Substitutions in a nanobody directed at a helical site on SdhE

The site considered here, on the FAD assembly factor SdhE from Rhodobacterales, poses a problem of mixed chemistry. Its largely helical surface sets methionine, leucine and aromatic rings among serine, threonine, asparagine and histidine, so a binder must cover nonpolar groups without leaving polar ones short of hydrogen bonds.

Target sequence: MKQSSSKEPRDIREKRLRMRSMRRGTKEMDIILEGFVAMSLSNFDNGTLDEYEALLDENDQDLYQWISGQTDIPSQHTKVINLIKTYLHHKRG

Starting nanobody (VHH): QVQLVESGGGLVQAGGSLRLSCAASGSISKFKSMGWYRQAPGKQRELVAAIYSNGATIYADSVKGRFTLSRDNAKNTVYLQMNSLKPEDTAVYYCNVYESNDYWGQGTQVTVSS

Here is the predicted structure of the unmutated complex.
């Protein structure tokens, strides 16, 4: 079984993604993503986790611009960015 | 337009259970989230639980493990099963549907006596 295609245990994957979420390049993105994963990550199915992991490969300037609505969201990130915006909606309200 | 009708609130002793229902009229196929908020006297309204459009659910830390949110698409209804209720759960509970704007139910009172 190829190492890159083998299943990572869910708890290990969540730990890794939480670390990547908290260790960004900007304070704003650290706060947003840390709160989002604390509230949401354990509830995602594997497909949504895959999409979130792909989002984490993007740089913080792009993430912030998409989340704040300054630029259009790329189609491959629309679902997860909208989840983050919905989280922020609930947090602010 | 979406209209929300809550039911299931009431008075219950600590440790007890209640099940809240929220029946939606109109289209909910475009929602971003559906769920429940609550507001206790003198406090700000807070999120209790929400289900995202992709099926993922979130819960406030204070209710994790005790409350369960579920959705019955055939009846356009969401449910909040509240177990192991505590006096601090006393509040008016509001159904919420979020799409471009928030839609709110009328509120249903939940009172948990010690």
């Amino acid at each position: 079984m190829k190492q890159s295609s083998s299943k990572e245990p869910r708890d290990i994957r969540e730990k890794r993604l939480r670390m990547r979420s908290m260790r960004r390049g900007t304070k704003e993105m650290d706060i947003i993503l840390e709160g989002f994963v604390a509230m949401s990550l354990s509830n995602f199915d594997n497909g949504t986790l895959d999409e979130y992991e792909a989002l984490l490969d993007e740089n913080d300037q792009d993430l912030y611009q998409w989340i704040s609505g300054q630029t259009d969201i790329p189609s491959q990130h629309t679902k997860v960015i909208n989840l983050i915006k919905t989280y922020l909606h609930h947090k602010r309200g | 337009q979406v209209q929300l009708v809550e039911s299931g609130g009431g008075l219950v002793q600590a440790g007890g259970s209640l099940r809240l229902s929220c029946a939606a009229s109109g289209s909910i196929s475009k929602f971003k989230s559906m769920g429940w908020y609550r507001q206790a006297p003198g406090k700000q309204r807070e999120l209790v639980a929400a289900i995202y459009s992709n099926g993922a659910t979130i819960y406030a830390d204070s209710v994790k493990g005790r409350f369960t949110l579920s959705r019955d698409n055939a009846k356009n209804t969401v449910y909040l099963q509240m177990n192991s209720l505590k006096p601090e759960d006393t509040a008016v509970y509001y159904c919420n549907v979020y799409e471009s704007n928030d839609y709110w139910g009328q509120g249903t009172q939940v009172t948990v006596s010690s």

All structures and outcomes are computed predictions, and none is confirmed by experiment. Numbering is sequential along each chain and follows no antibody scheme. A script chooses the substitutions and applies them to the running best, initially the starting nanobody.

Design 1, T57Q, registers a fall in predicted affinity. Binder Thr57, in CDR2, hydrogen-bonds through its backbone to target Asn43, whereas the variant cannot be placed reliably on the target. Glutamine has the same backbone groups, so this contact alone does not explain the loss.

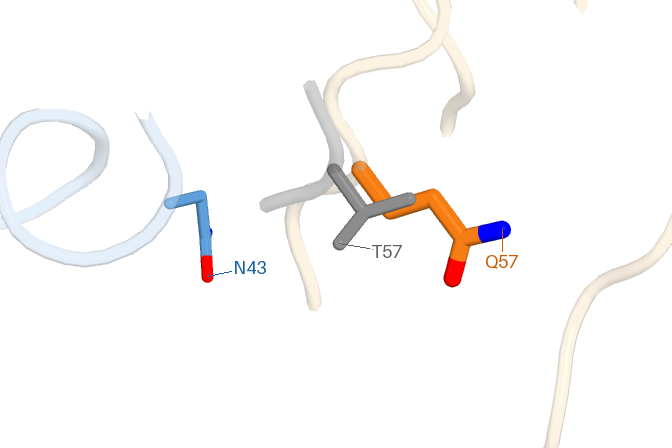
T57Q beside target Asn43, with the old side chain in gray, the new one in orange and the target in blue. Each close-up shows one of several predicted models, with close polar atoms joined by dashes; the text goes by what most predictions agree on, which may be fewer bonds.

In design 2, the effect of D102N is to reduce predicted binding. Asp102 in CDR3 hydrogen-bonds to target His89, and the variant's pose is uncertain. Asparagine keeps the size but removes the charge, which suggests that the histidine prefers a carboxylate partner.

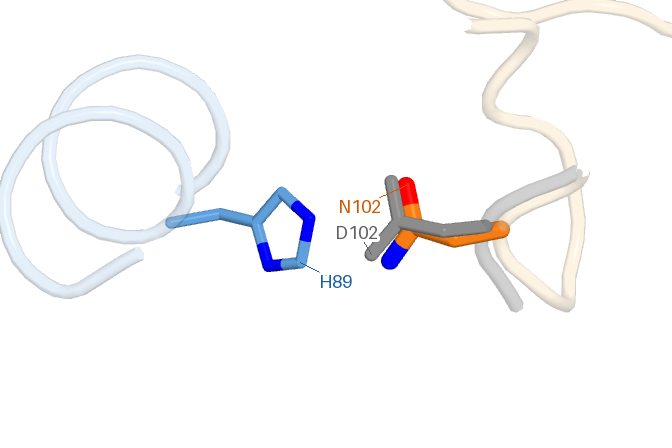
D102N overlaid on the earlier pose, with target His89.

Carrying T57E, design 3 is predicted to be a weaker binder than the running best. The backbone bond to target Asn43 gives way to an unresolved interface. Glutamate and glutamine both lose here, so their length may matter more than charge.

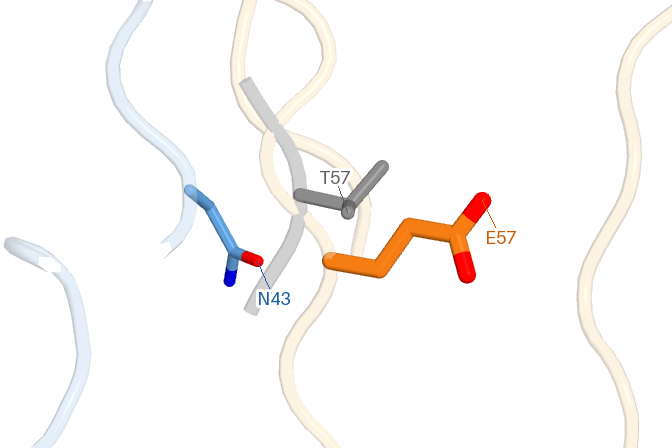
T57E beside target Asn43.

Design 4 introduces S33E, and modelled binding worsens. Ser33 in CDR1 hydrogen-bonds to target His90, a ring also contacted by binder Tyr37, Leu47 and Ala50. The variant has no dependable placement, perhaps because glutamate is too long for this crowded spot.

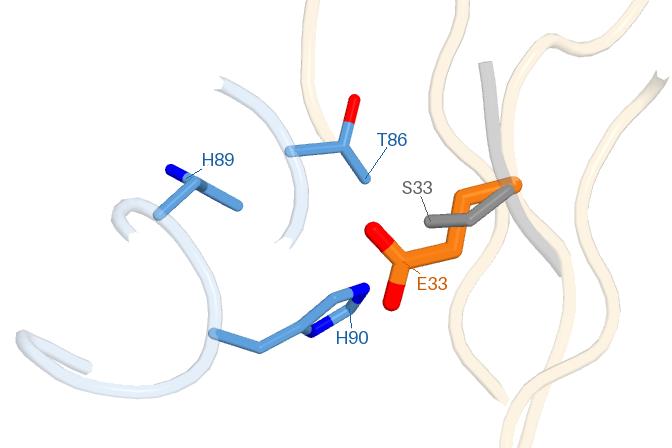
S33E overlaid on the earlier pose, with target Thr86, His89 and His90.

Predicted affinity after S53G and T57I, in design 5, stands below that of the running best. In CDR2, Ser53 has no consistent target partner and Thr57 bonds to target Asn43, while neither replacement can be located with confidence. Glycine may loosen the loop and isoleucine removes a hydroxyl, but their effects cannot be separated.

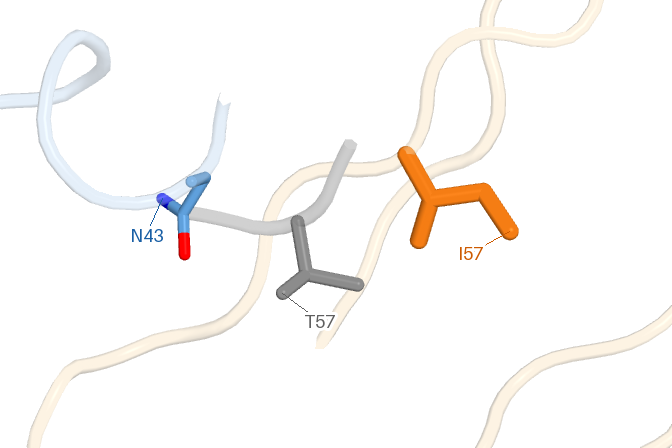
T57I beside target Asn43.

S33T, in design 6, amounts to a loss for computed binding. Threonine retains a hydroxyl like the one serine offers target His90, yet no clear binding mode emerges. Even an added methyl group may be too much here.

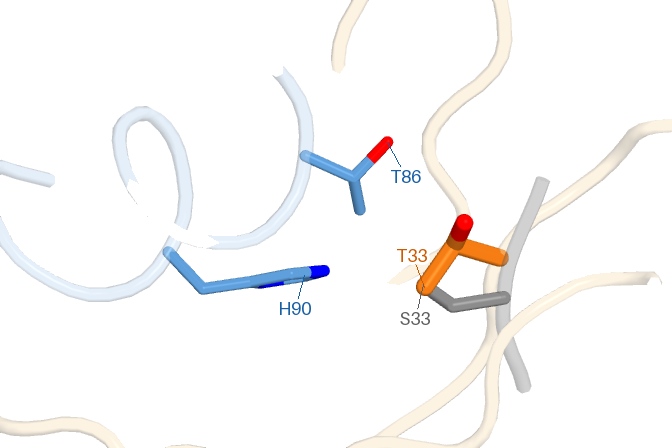
S33T with target Thr86 and His90.

Design 7, A50N, registers lower predicted affinity. The methyl of Ala50 in CDR2 rests against target His90, and the asparagine's contacts are undetermined. A larger, polar group plausibly fits poorly against the ring.

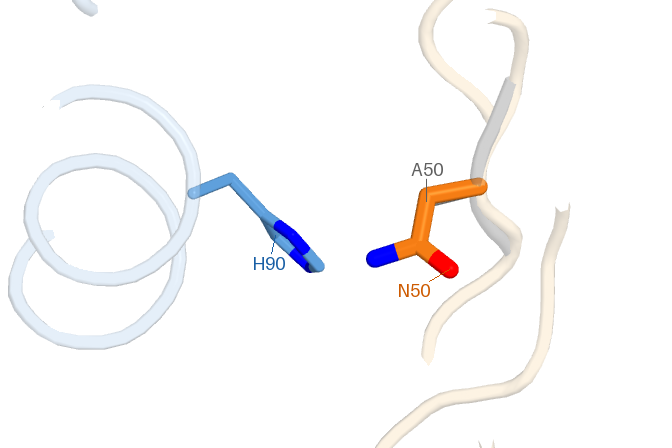
A50N overlaid on the earlier pose, with target His90.

What Y98N does in design 8 is weaken predicted binding. Tyr98 in CDR3 lies against target Thr86 and His89, while the variant has no settled orientation. A short amide probably cannot replace the ring's broad surface.

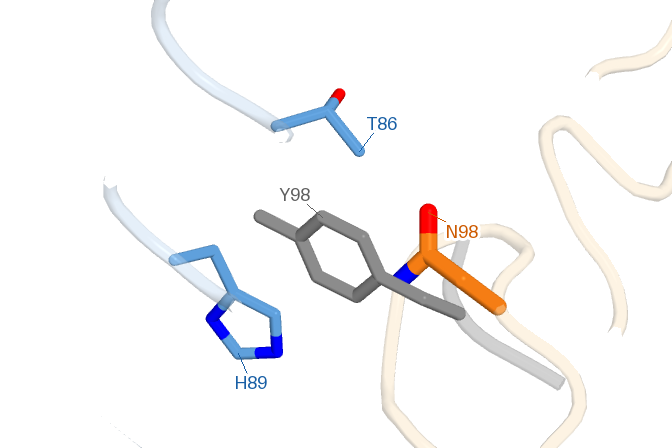
Y98N overlaid on the earlier pose, with target Thr86 and His89.

Carrying S33E and T57H, design 9 is expected to bind more weakly than the running best. The original residues hydrogen-bond to target His90 and Asn43, respectively, and the new interface is ill defined. Since S33E already loses alone, little is learned about histidine at binder position 57.

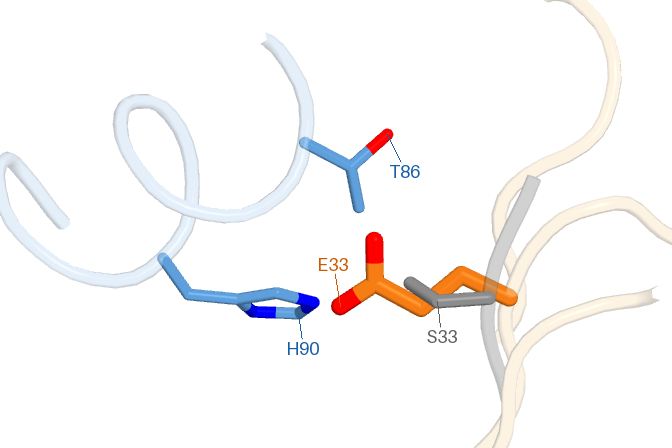
S33E overlaid on the earlier pose, with target Thr86 and His90.

Design 10 introduces Y52V, and modelled binding improves. Tyr52 in CDR2 touches target Leu83 and Thr86, whereas valine reaches only Thr86. Reduced contact does not itself explain a gain, though the smaller residue may let the loop settle differently: binder Ile58 now meets target Met39 and His90 instead of Met39 and Ser40. This becomes the running best.

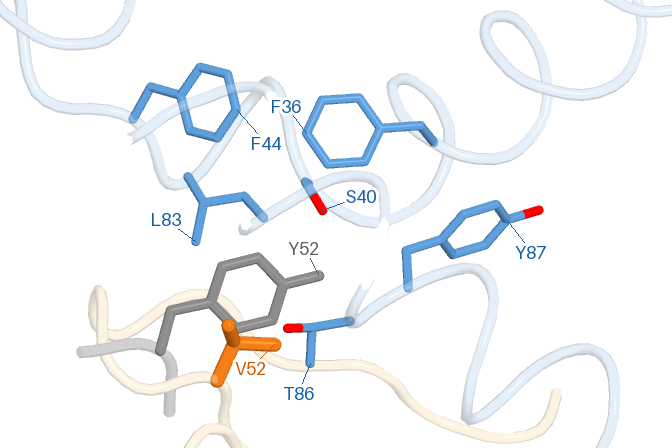
Y52V with target Phe36, Ser40, Phe44, Leu83, Thr86 and Tyr87.

Predicted affinity after D102Q, in design 11, stands far below that of the running best. Binder Asp102 bonds to target His89, but the glutamine variant cannot be positioned reliably. A loss with another neutral amide supports a role for the charge.

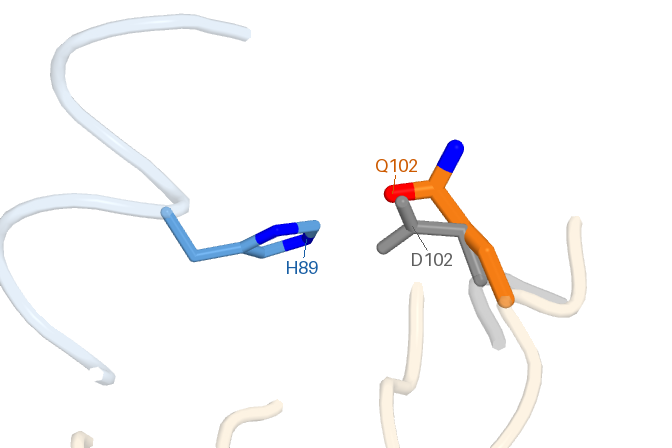
D102Q overlaid on the earlier pose, with target His89.

Y98H, in design 12, is a large loss for computed binding. Tyrosine's packing against target Thr86 and His89 gives way to an uncertain pose. The smaller, more polar imidazole may cover this patch inadequately.

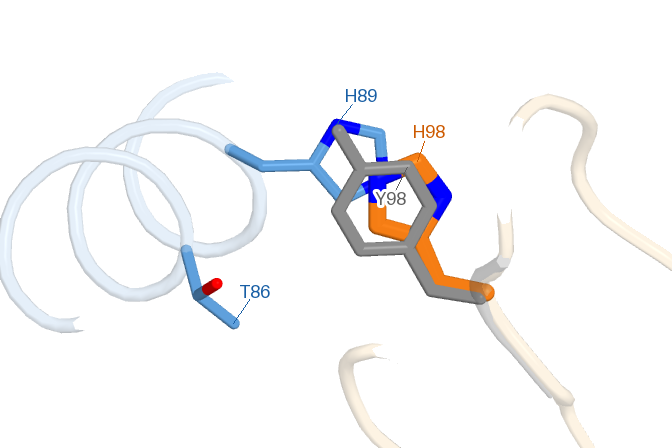
Y98H overlaid on the earlier pose, with target Thr86 and His89.

Design 13, with V52Y and I58M, registers a rise in predicted affinity. The restored binder Tyr52 keeps valine's contact with target Thr86, regains Leu83 and hydrogen-bonds to Ser40. Met58 in CDR2 retains isoleucine's contacts with target Met39 and His90 and adds Ser40 and Tyr87, plausibly because its unbranched chain reaches farther. Binder framework Lys64 gains a hydrogen bond to the backbone of target Ala38, while binder Ala50 loses touch with target His90.

Both substitutions are carried forward. The new running best differs from the start only by I58M, which isolates methionine as beneficial alongside Tyr52. Valine with Met58 is not examined.

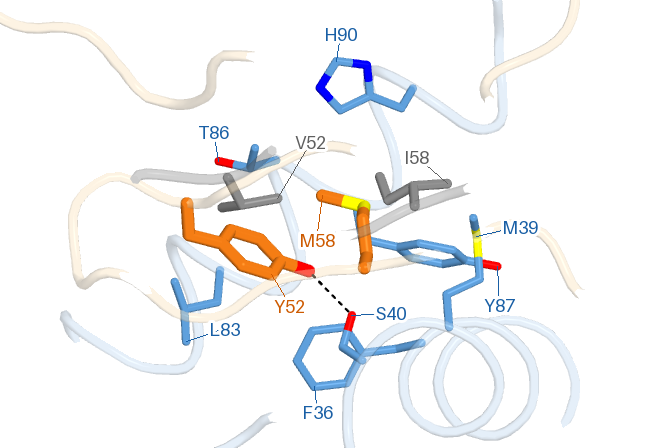
I58M and V52Y with target Phe36, Met39, Ser40, Leu83, Thr86, Tyr87 and His90.

In design 14, the effect of M34S is to reduce predicted binding. Neither residue at this CDR1 position contacts the target consistently, yet the bond from binder Lys64 to target Ala38 disappears. This position usually faces the nanobody core, so serine may act indirectly by leaving the loops less well supported.

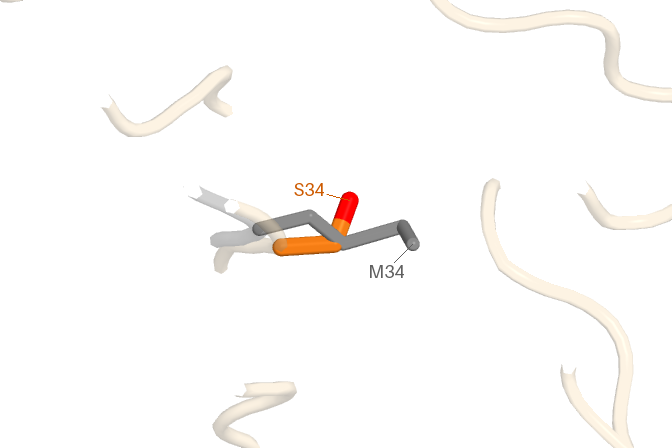
M34S, with no target residue near enough to be drawn.

Carrying Y98E, design 15 is predicted to be a much weaker binder than the running best. No trustworthy arrangement replaces tyrosine's contacts with target Thr86 and His89. As with asparagine, the missing ring surface is a likely cause.

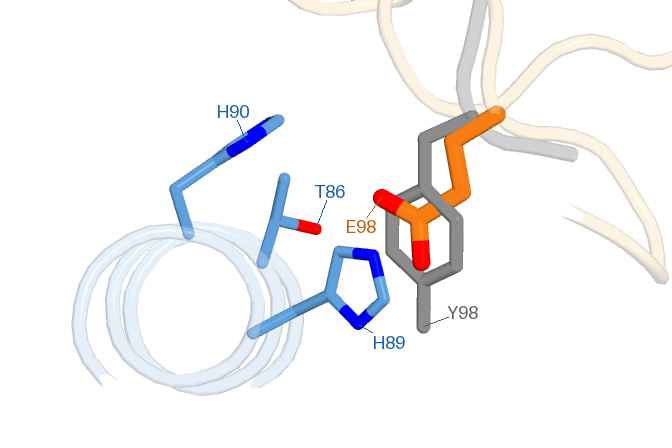
Y98E overlaid on the earlier pose, with target Thr86, His89 and His90.

Design 16 combines Y52L and Y59G, and modelled binding worsens. Binder Leu52 still touches target Leu83 and Thr86 but lacks the hydroxyl for bonding to Ser40. In CDR2, Gly59 keeps Tyr59's backbone-to-backbone hydrogen bond with target Met39 and loses its contact with Asn43. The binder's Lys64 bond also goes. Lost hydrogen bonds or glycine's flexibility could contribute, and neither substitution can be singled out.

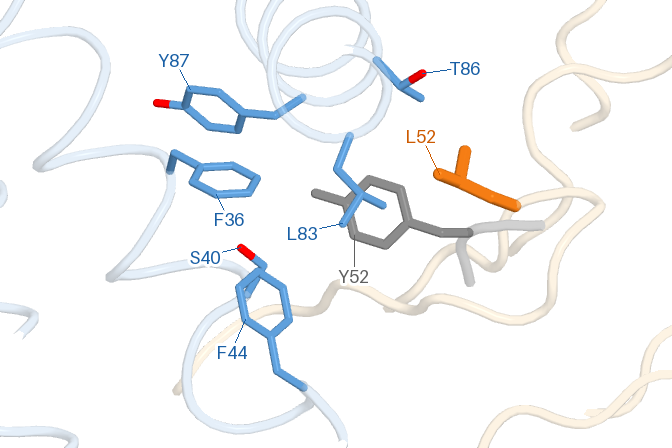
Y52L with target Phe36, Ser40, Phe44, Leu83, Thr86 and Tyr87.

Predicted affinity after Y52I and M58H, in design 17, stands far below that of the running best. Binder Tyr52 and Met58 together span target Met39, Ser40, Leu83, Thr86, Tyr87 and His90, and their replacements leave the complex unresolved. Central packing is probably disrupted by one or both.

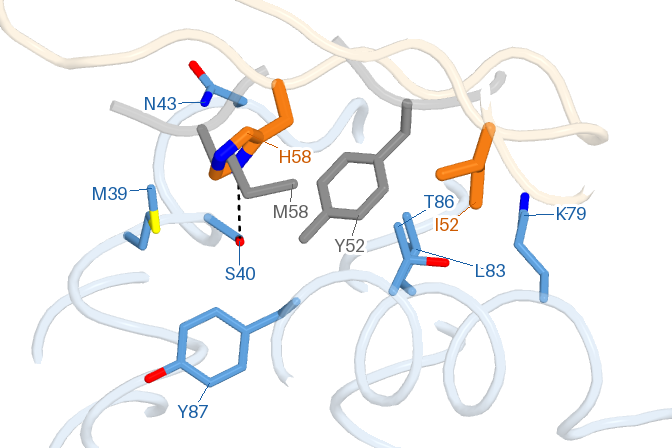
M58H and Y52I with target Met39, Ser40, Asn43, Lys79, Leu83, Thr86 and Tyr87.

Y59V, in design 18, is a gain for computed binding. Valine gives up tyrosine's contact with target Asn43 but preserves the backbone bond with Met39, and binder Asn54 comes against target Leu83. Valine favors an extended backbone and may therefore steady that bond. This becomes the running best.

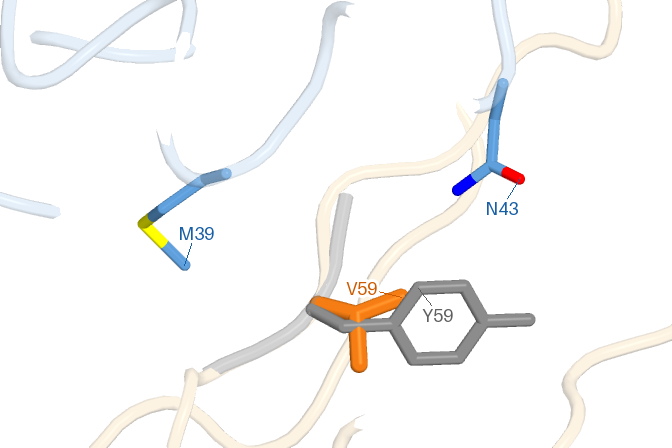
Y59V with target Met39 and Asn43.

Design 19, Y98H on this newer background, registers a fall in predicted affinity. Binder His98 touches and hydrogen-bonds to target His89 but lacks tyrosine's contact with Thr86. The added bond apparently does not compensate for the lost packing.

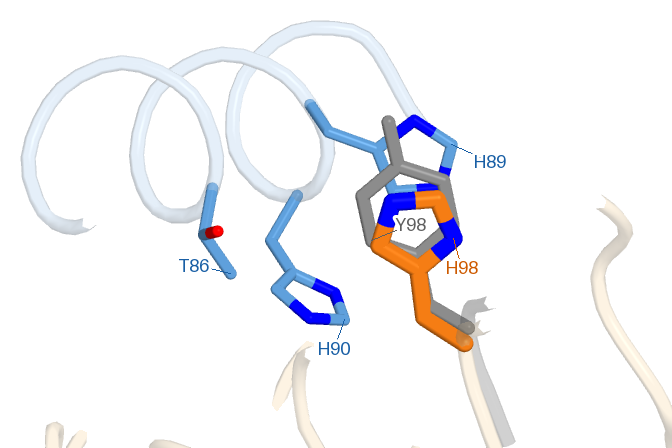
Y98H with target Thr86, His89 and His90.

The overall best is design 18, which differs from the start by I58M and Y59V. It is predicted to bind far better than the starting nanobody, and its interface is modelled with moderate confidence.

Final sequence: QVQLVESGGGLVQAGGSLRLSCAASGSISKFKSMGWYRQAPGKQRELVAAIYSNGATMVADSVKGRFTLSRDNAKNTVYLQMNSLKPEDTAVYYCNVYESNDYWGQGTQVTVSS

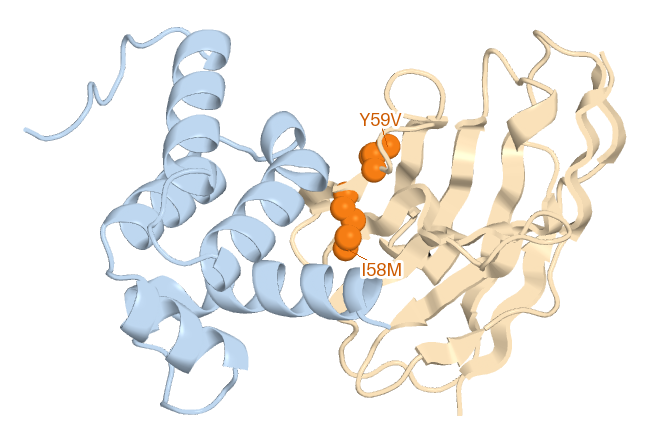
The final complex, with the target in pale blue, the binder in pale orange and side chains that differ from the start as orange spheres.

The predictions favor a binder whose CDR2 bridges the target helices bearing Met39 and Thr86. Binder position 58 suits a long, flexible, nonpolar methionine that reaches target Met39, Tyr87 and His90. Binder position 59 bonds through its backbone and does better with valine than tyrosine. Binder Tyr52 supplies packing and a hydrogen bond to target Ser40 alongside Met58, although valine is preferred there when position 58 is isoleucine. Binder Asn54, Ala56, Thr57 and Lys64 extend the interface to target Thr48, Phe44, Asn43 and Ala38, respectively.

Around target His90, the favored binder keeps a small hydroxyl side chain at Ser33, together with framework Tyr37 and Leu47. Around target His89, it keeps the broad ring of Tyr98 and the carboxylate of Asp102. In the binder, the predictions disfavor enlarging Ser33, placing asparagine at Ala50, putting long polar chains at Thr57, shrinking Met34 to serine, exchanging Tyr98 for smaller polar residues and replacing Asp102 with a neutral amide.